# Reading an antibody's grip on HigA, one change at a time

## The surface being covered

The target is HigA, an addiction module antidote protein from Pseudomonadota: the antitoxin that neutralises its partner toxin, HigB. The binder is an antibody Fv, made of a VH and a VL domain.

Target sequence: MKNLEALHPGMVLKTMFLEPLKLSVYRVAKDIHVPQTRLSQIIAGERAITPDTALRLSKYFGLEEIFWLELQAVYDLAKQKALMKEELDAIQPFQPKNL

Starting design: VH: DVQLQESGPSLVKPSQTLSLTCSVTGDSVSSVLWSWIRKFPGNRLEYMGYVFDDDHTAYNPSLKSRISITRDTSKNQYYLDLNSVTTEDTATYYCANPWRYYWGQGTLVTVSA VL: DIVLTQSPATLSVTPGNSVSLSCRASQSVGYLLHWYQQKSHESPRLLIKFGAIRNSGIPSRFSGSGSGTDFTLSINSVETEDFGMYFCQQFDLPQTTFGGGTKLEIK

Backbone model:
Amino acid sequence: MKNLEALHPGMVLKTMFLEPLKLSVYRVAKDIHVPQTRLSQIIAGERAITPDTALRLSKYFGLEEIFWLELQAVYDLAKQKALMKEELDAIQPFQPKNL
Amino acid sequence: DVQLQESGPSLVKPSQTLSLTCSVTGDSVSSVLWSWIRKFPGNRLEYMGYVFDDDHTAYNPSLKSRISITRDTSKNQYYLDLNSVTTEDTATYYCANPWRYYWGQGTLVTVSA
Amino acid sequence: DIVLTQSPATLSVTPGNSVSLSCRASQSVGYLLHWYQQKSHESPRLLIKFGAIRNSGIPSRFSGSGSGTDFTLSINSVETEDFGMYFCQQFDLPQTTFGGGTKLEIK
Repeated sequence: MKNLEALHPGMVLKTMFLEPLKLSVYRVAKDIHVPQTRLSQIIAGERAITPDTALRLSKYFGLEEIFWLELQAVYDLAKQKALMKEELDAIQPFQPKNL
Repeated sequence: DVQLQESGPSLVKPSQTLSLTCSVTGDSVSSVLWSWIRKFPGNRLEYMGYVFDDDHTAYNPSLKSRISITRDTSKNQYYLDLNSVTTEDTATYYCANPWRYYWGQGTLVTVSA
Repeated sequence: DIVLTQSPATLSVTPGNSVSLSCRASQSVGYLLHWYQQKSHESPRLLIKFGAIRNSGIPSRFSGSGSGTDFTLSINSVETEDFGMYFCQQFDLPQTTFGGGTKLEIK
């Protein structure tokens, strides 16, 4: 639980940005012009950070433009690999000169 | 292109205040999270803290109330003040934005009598 | 406080050989670990983000792996410009911490 849920991009947003900077979900949502429920769901780990939200958050916190998308991708891939390791191991890479 | 340039004294006496300036070009200091990081002899790096928009700052607890980070948006500069220095504060000081991965060139400050 | 322990402290290598540098966290940092290179008299240069993502402009001979507490930076076929210090950094405000570094030097 802690390792996977604590790694969700929404938990990073909460614990590494909102809490240290003493920012409420309400204030951030207002300032980046999104519904408060969108940020609440992200922070709860119920919603992924999409490109639209990622750009707004990166602009707001002065981060590299792709910061949230890279973090989301790392999380999504780690989660998916854990779920389908055997299925992935069964896929052979394409070999254009196979006999 | 963003450039960060540290300036200030290279020698400070014990018990004095170390004061450094970071001049920023290519980005606005009124955007968020401008930081100071220092490297001690022996290559240990320490994150000192940051200034955020509208008087928000956060400091490494190890520096407690000795540290102050401020900004001047009209000059596009931000500052480090470190009070009551000792020889253990001898280090290379960097202004930085670790969220955008910008680093200044660093300035060596020696604290000695 | 999270402690990052890097090993070895010094790594001597002949150019063309491959090396691996270790960073171990005292508690899980998930994927929130970056790798930097710092050469003498230069500013730190970001190599790897989030344990595995190569920063823009970084040669493909650099790669990162790991998550949680154990992270590795790998350099395939070390080149002469690669000698210098390597640091890991856990990404947390304001408690961001750095490892003690690994010095990569010519054998």

Residues are numbered sequentially along each chain as shown. The binder covers a mostly greasy surface. Target residues Val12, Met16, Phe17 and Leu21 line one side, and Phe67, Leu71 and Val74 line another. Around them lie the N-terminal stretch near Leu7, the loop at Gly62 and Leu63, and two acids, Glu64 and Glu70.

Both the structures and the verdicts here are computed: a structure prediction model's confidence in the interface stands in for the effect of each change, and nothing is measured. Each round alters the template, the best design so far.

## Light-chain loops and the heavy-chain rim

Problem: In VL, Tyr31 (CDR-L1) packs on target Leu7, Val74 and Ala78, Phe50 (CDR-L2) covers Phe67, Glu70 and Leu71, and Phe91 (CDR-L3) lightly touches Met16. How well would the binder recognise the target after Y31E, F50Y and F91K together?

Solution: Predicted recognition suffers, and the template stays. Glu31 keeps only slight contact with Val74 and Ala78, while Tyr50 shifts towards Val74. VL Lys49 also loses its salt bridge with Glu64. Placing charges beside greasy residues probably costs something, though the three changes can't be separated.

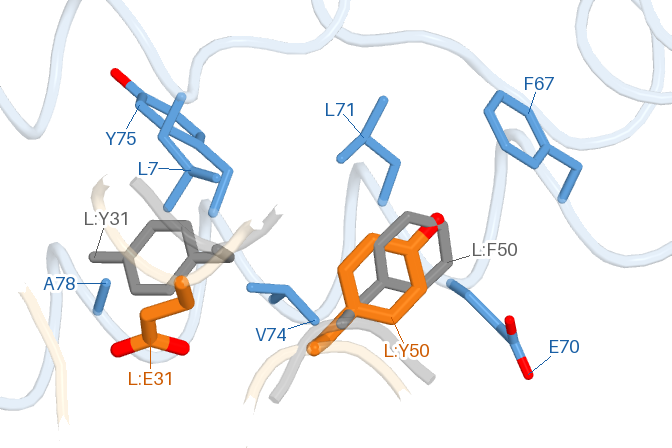
VL Y31E and F50Y near target Leu7, Glu70, Leu71 and Val74, with the old side chains gray, the new ones orange and the target blue. The close-ups each come from a single predicted structure, whose polar contacts are dashed; the text counts only contacts that most of the models share.

Problem: VL Ile53, in CDR-L2, packs on target Glu70 and Val74. Is the effect of I53L on affinity positive, negative or null?

Solution: Null, as far as the model can tell, so the template is unchanged. Leu53 packs on the same two residues. The likely reason is that leucine and isoleucine are equally greasy and nearly the same size.

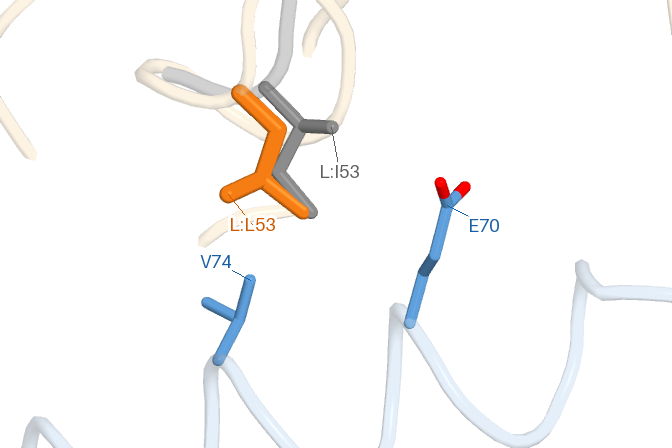
VL I53L beside target Glu70 and Val74.

Problem: VH Tyr50 (CDR-H2) lightly touches target Pro20 and Leu21. VH Arg100 (CDR-H3) hydrogen-bonds to the backbone of Gly62 and packs on Gly62 and Leu63. Do Y50T and R100L compromise binding?

Solution: Yes, severely, by prediction, and neither change is kept. The model no longer places the pair reliably, so there are no new contacts to interpret. Leucine cannot make arginine's hydrogen bond, which may matter, but the loss of Tyr50 is mixed in.

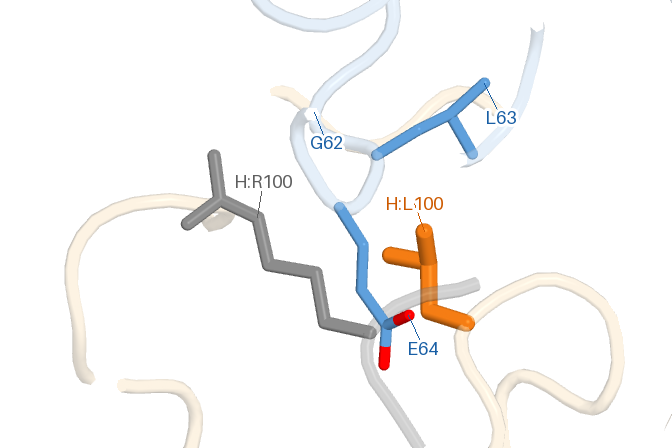
VH R100L beside target Gly62, Leu63 and Glu64.

Problem: VH Phe52 (CDR-H2) packs on target Leu21. In VL CDR-L2, Phe50 covers Phe67, Glu70 and Leu71, and Ile53 rests on Glu70 and Val74. How do F52W in VH and F50Y with I53Q in VL alter recognition?

Solution: It is predicted to worsen dramatically, and the template stands. Again the model finds no dependable arrangement. Polar glutamine is a poor match for Val74, which is one plausible contributor among three.

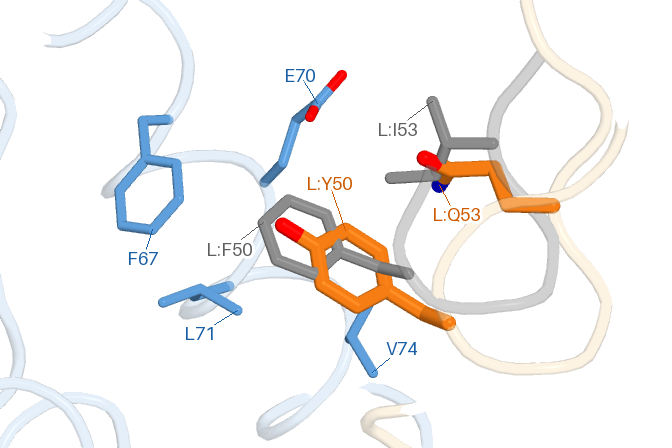
VL F50Y and I53Q near target Phe67, Glu70, Leu71 and Val74.

## CDR-L1 beside the N-terminal stretch

Problem: VL Tyr31 still packs on target Leu7, Val74 and Ala78. What would Y31W do to recognition?

Solution: Recognition looks essentially the same in the model, so the tyrosine remains. Trp31 packs on the same three residues, and VL Leu93 picks up Met16 and Phe17. One large aromatic seems to stand in for another here.

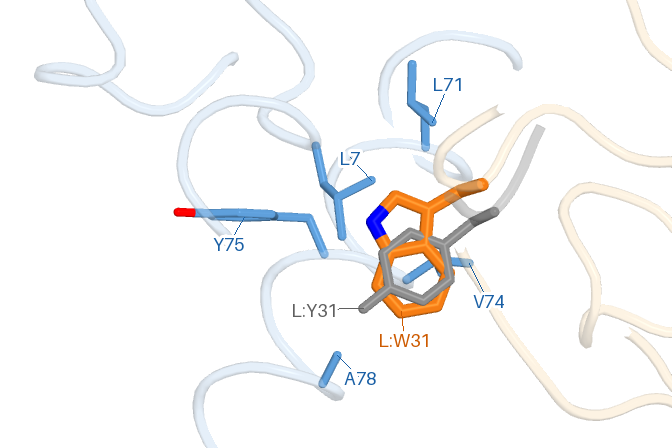
VL Y31W near target Leu7, Val74 and Ala78.

Problem: VL Gly30, next door in CDR-L1, has no side chain and only grazes target Leu7. Is the effect of G30Y on affinity positive, negative or null?

Solution: Positive, according to the prediction, and G30Y joins the template. Tyr30 packs on Ala6 and Leu7, and neighbouring Tyr31 now hydrogen-bonds to the backbone of Leu7. This change was made alone, so it earns the credit; the likely gain is an aromatic surface where there was none.

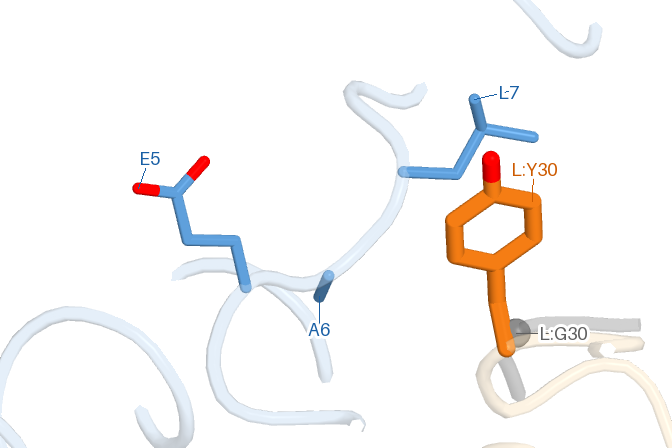
VL G30Y against target Glu5, Ala6 and Leu7.

Problem: VH Trp99 (CDR-H3) packs on target Phe17 and Leu63. VL Tyr31 hydrogen-bonds to the backbone of Leu7 and packs on Leu7, Leu71, Val74 and Tyr75. Do W99F in VH and Y31Q in VL compromise binding?

Solution: No; together they are predicted to strengthen it, and both enter the template. Phe99 also reaches Phe67 and gains a backbone-to-backbone hydrogen bond with Glu64. Gln31 keeps the bond to Leu7 and adds a backbone-to-backbone one with Glu5. Glutamine suits exposed backbone, but the gain belongs to the pair.

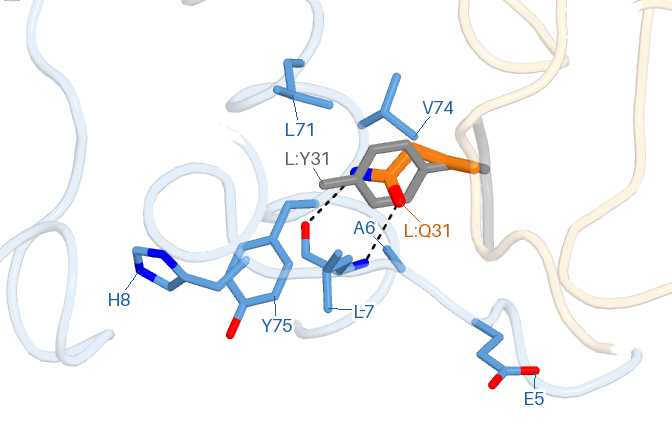
VL Y31Q among target Glu5, Ala6, Leu7, Leu71 and Val74.

## CDR-H3, CDR-H2 and the light-chain floor

Problem: VH Tyr101 (CDR-H3) packs on target Glu64. VL Lys49 (framework) forms salt bridges with Glu64 and Glu70, and VL Phe91 (CDR-L3) packs on Met16. How do Y101K in VH and K49N with F91W in VL alter recognition?

Solution: Modelled recognition falls sharply, and the template is kept. Lys101 gains a salt bridge with Glu64, but Asn49 barely reaches Glu70 and Trp91 moves to Phe17. VH Phe99 loses Phe17 as well. Asparagine is uncharged and can't replace lysine's pairing with two acids, a likely part of the loss.

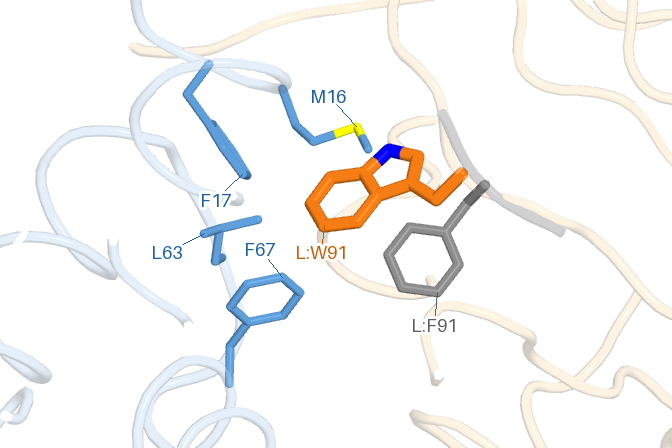
VL F91W near target Met16, Phe17, Leu63 and Phe67.

Problem: In VH CDR-H3, Phe99 packs on target Phe17, Leu63 and Phe67, and Tyr101 packs on Glu64. VL Ile53 covers Glu70 and Val74. What do F99A and Q at 101 (Y101Q) in VH, plus I53L in VL, do to recognition?

Solution: It suffers in the prediction, leaving the template as it was. Ala99 touches only Leu63, whereas Gln101 hydrogen-bonds to Glu64 and Leu53 keeps its contacts. The small alanine probably leaves a gap between the aromatics, though the round doesn't isolate it.

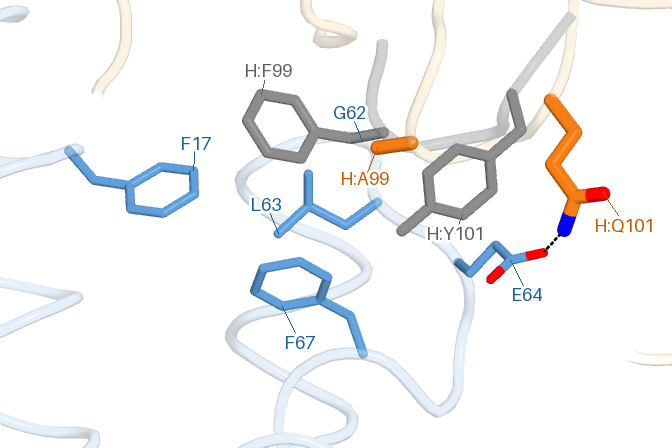
VH F99A and Y101Q near target Phe17, Leu63, Glu64 and Phe67.

Problem: In VH CDR-H2, Phe52 packs on target Leu21, and His56 packs there too while hydrogen-bonding to its backbone. Is the effect of F52W with H56D on affinity positive, negative or null?

Solution: Negative, the model suggests, so neither is adopted. Trp52 still packs on Leu21, but Asp56 has no steady contact. A short, charged side chain is a plausible misfit beside leucine.

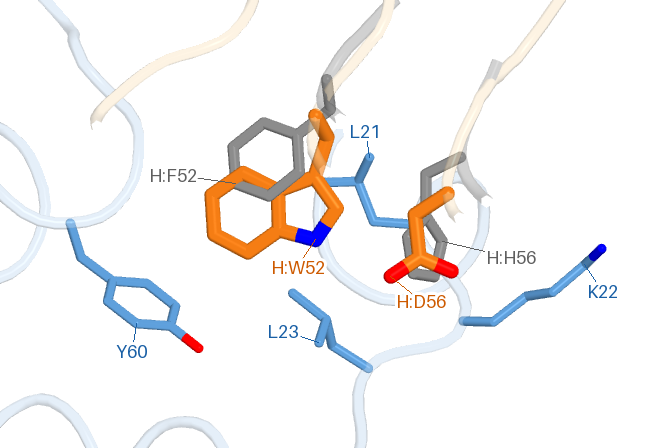
VH F52W and H56D around target Leu21 and Leu23.

Problem: VH Phe52 packs on target Leu21, VL Phe50 on Phe67, Glu70 and Leu71, and VL Asp92 (CDR-L3) grazes Met16. Do F52Y in VH and F50Y with D92S in VL compromise binding?

Solution: Yes, binding is predicted to weaken, and the template holds. Tyr52 gains a hydrogen bond to the backbone of Met16, but Tyr50 trades Phe67 for Val74, and VL Lys49 loses its salt bridge with Glu64. The added hydroxyls may sit poorly among greasy neighbours; the contacts don't settle which change matters.

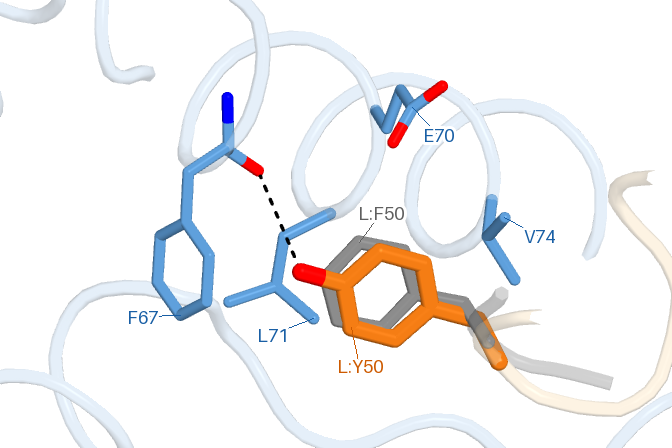
VL F50Y near target Phe67, Glu70, Leu71 and Val74.

## Aromatics and small residues across both chains

Problem: In VL, Tyr30 packs on target Glu5, Ala6 and Leu7, and Phe50 on Phe67, Glu70 and Leu71. How do Y30F and F50W alter recognition?

Solution: It is essentially unchanged in the model, and the template carries on. Both new residues keep their predecessors' packing, although VH Phe99 loses its backbone bond with Glu64. Aromatic bulk appears to be what both places use.

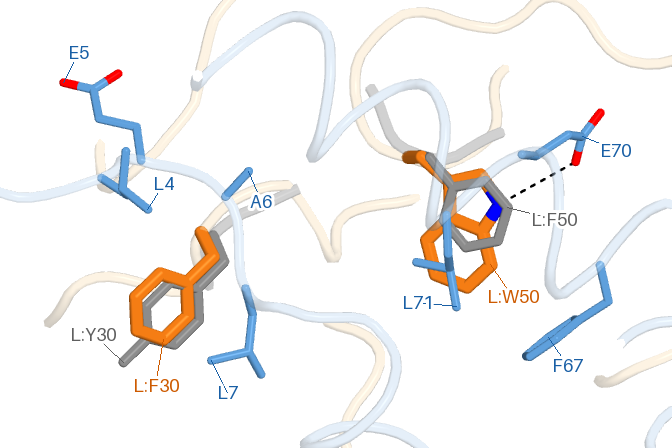
VL Y30F and F50W near target Glu5, Ala6, Leu7, Phe67 and Leu71.

Problem: VH Phe99 packs on target Phe17, Leu63 and Phe67 and shares a backbone bond with Glu64. VL Ser28 (CDR-L1) hydrogen-bonds to Glu5. What do F99I in VH and S28D in VL do to recognition?

Solution: Predicted recognition drops, and the template is retained. Ile99 packs on the same three residues but loses the backbone bond. Asp28 gives up Glu5 and only grazes Lys2. Two acids facing each other would tend to repel, a likely but unisolated cost.

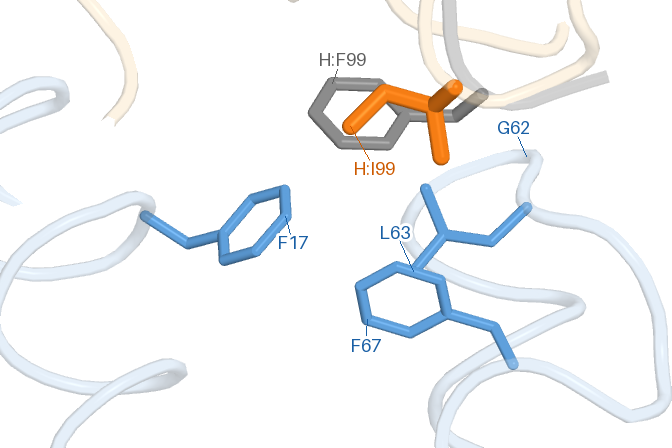
VH F99I near target Phe17, Leu63 and Phe67.

Problem: VH Val32 (CDR-H1) packs on target Gly62. VL Ala52 (CDR-L2) has no steady contact, and VL Leu93 (CDR-L3) grazes Met16. Is the effect of V32G in VH with A52T and L93Q in VL on affinity positive, negative or null?

Solution: Positive by prediction, and all three become part of the template. The new residues themselves touch little. The gains come nearby: VH Leu33 packs on Phe61, VH Tyr50 hydrogen-bonds to the backbone of Met16, and VL Leu32 packs on Leu7. Less bulk at 32 might let neighbours settle closer, but the credit is shared.

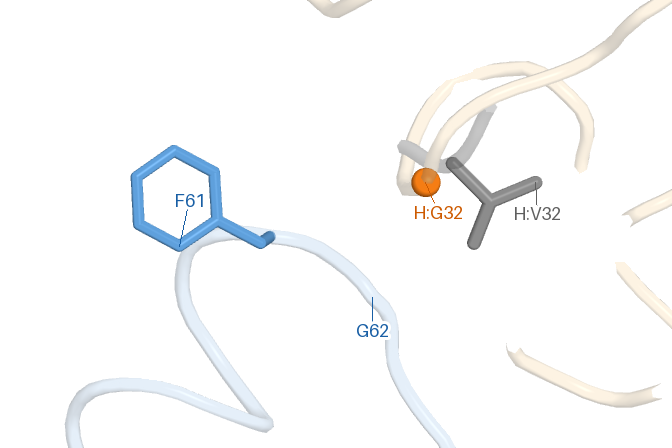
VH V32G beside target Phe61 and Gly62.

Problem: VH Leu33 (CDR-H1) packs on target Phe17 and Phe61, and VL Leu32 (CDR-L1) on Leu7 and Val12. Do L33R in VH and L32Y in VL compromise binding?

Solution: Yes, heavily, in the model's estimate, and the template stays put. Arg33 bonds to the backbone of Met16 but loses Phe61, and VH Tyr50 loses its own bond there. Tyr32 actually gains contacts. A charged side chain between two phenylalanines is the likelier problem, though this pairing can't prove it.

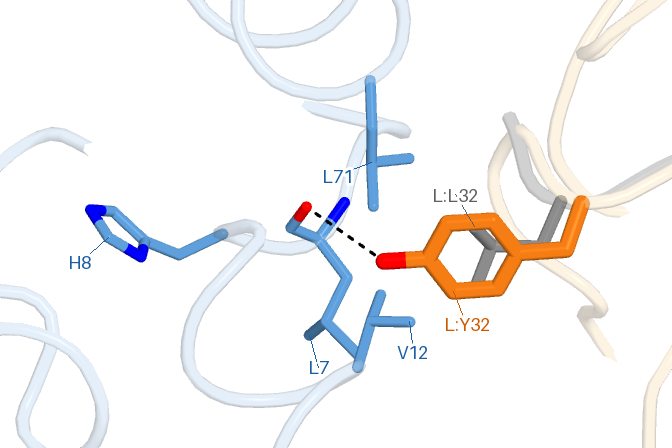
VL L32Y near target Leu7, Val12 and Leu71.

Problem: In VH, Gly32 grazes target Phe61 and Gly62, and Thr57 (CDR-H2) grazes Pro20 and Leu21. VL Tyr30 packs on Glu5, Ala6 and Leu7. How do G32V and T57Y in VH with Y30R in VL alter recognition?

Solution: It worsens in the prediction, and the template is untouched. Val32 packs on Gly62 again and Tyr57 adds little. Arg30 bonds to the backbone of Ala6, yet VL Gln31 loses its bonds to Glu5 and Leu7. Swapping an aromatic for a charged chain may disturb this loop.

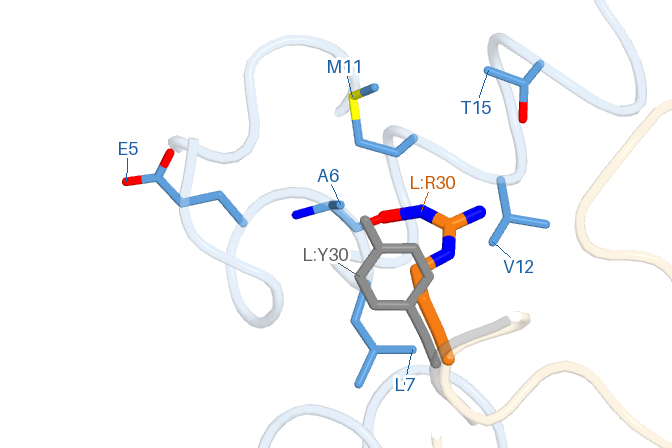
VL Y30R near target Glu5, Ala6 and Leu7.

Problem: In VL CDR-L3, Asp92 grazes target Leu7, Thr15 and Met16, while Pro94 packs on Pro20. What would D92Y and P94Y do to recognition?

Solution: It looks about the same in the model, so the template is kept. Tyr92 packs on Leu7, Tyr94 stays on Pro20, and VH Phe99 adds Met16. The contacts don't explain why this extra packing brings no gain.

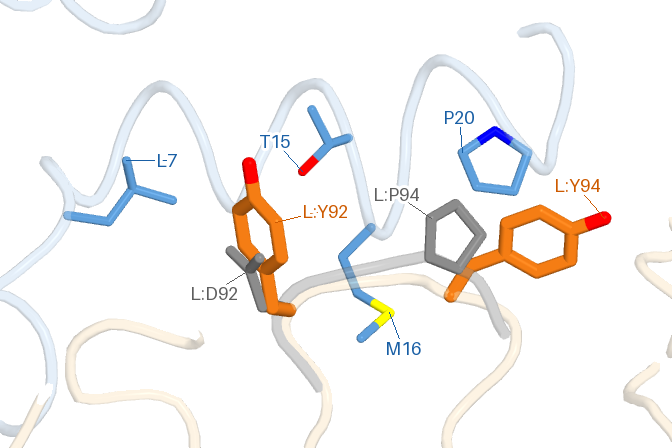
VL D92Y and P94Y near target Leu7, Met16 and Pro20.

## What this target wants from a binder

The best design overall is the template from the V32G, A52T and L93Q round, which also carries G30Y, W99F and Y31Q. It is predicted to be far better than the start, with a confidently modelled interface.

Final design: VH: DVQLQESGPSLVKPSQTLSLTCSVTGDSVSSGLWSWIRKFPGNRLEYMGYVFDDDHTAYNPSLKSRISITRDTSKNQYYLDLNSVTTEDTATYYCANPFRYYWGQGTLVTVSA VL: DIVLTQSPATLSVTPGNSVSLSCRASQSVYQLLHWYQQKSHESPRLLIKFGTIRNSGIPSRFSGSGSGTDFTLSINSVETEDFGMYFCQQFDQPQTTFGGGTKLEIK

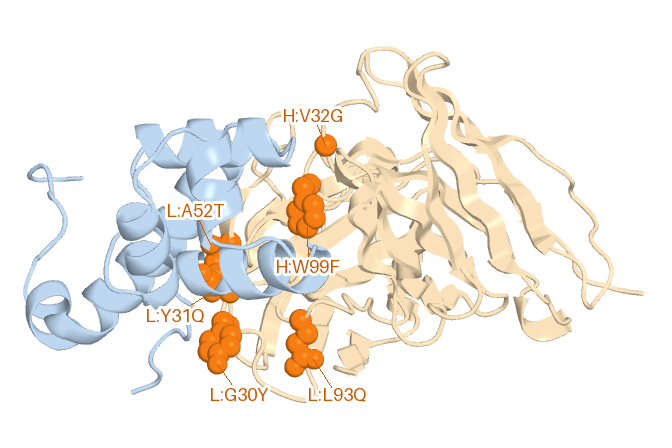
The whole final complex, target pale blue and binder pale orange, with side chains that differ from the start as orange spheres.

The predictions favor a greasy centre with polar contacts around it. In VH, position 99 does best as phenylalanine; alanine and isoleucine both appear in losing combinations. Leu33 and Phe52 supply packing on Phe17, Phe61 and Leu21, and rounds that alter them lose, always in company.

In VL, position 30 favors an aromatic, the clearest lesson because G30Y was tested alone. Position 31 accepts tyrosine, tryptophan or glutamine, while glutamate appears only in a losing set. Position 50 favors phenylalanine, with tryptophan tolerated and tyrosine present only in losing rounds. Position 53 takes isoleucine or leucine.

Around the edge, the model favors keeping VL Lys49 opposite Glu64 and Glu70, and VH Arg100 at Gly62, though neither was tested alone. What to avoid, on this evidence, is charge set against the greasy patches, an acid near Glu5, and lost bulk at VH 99.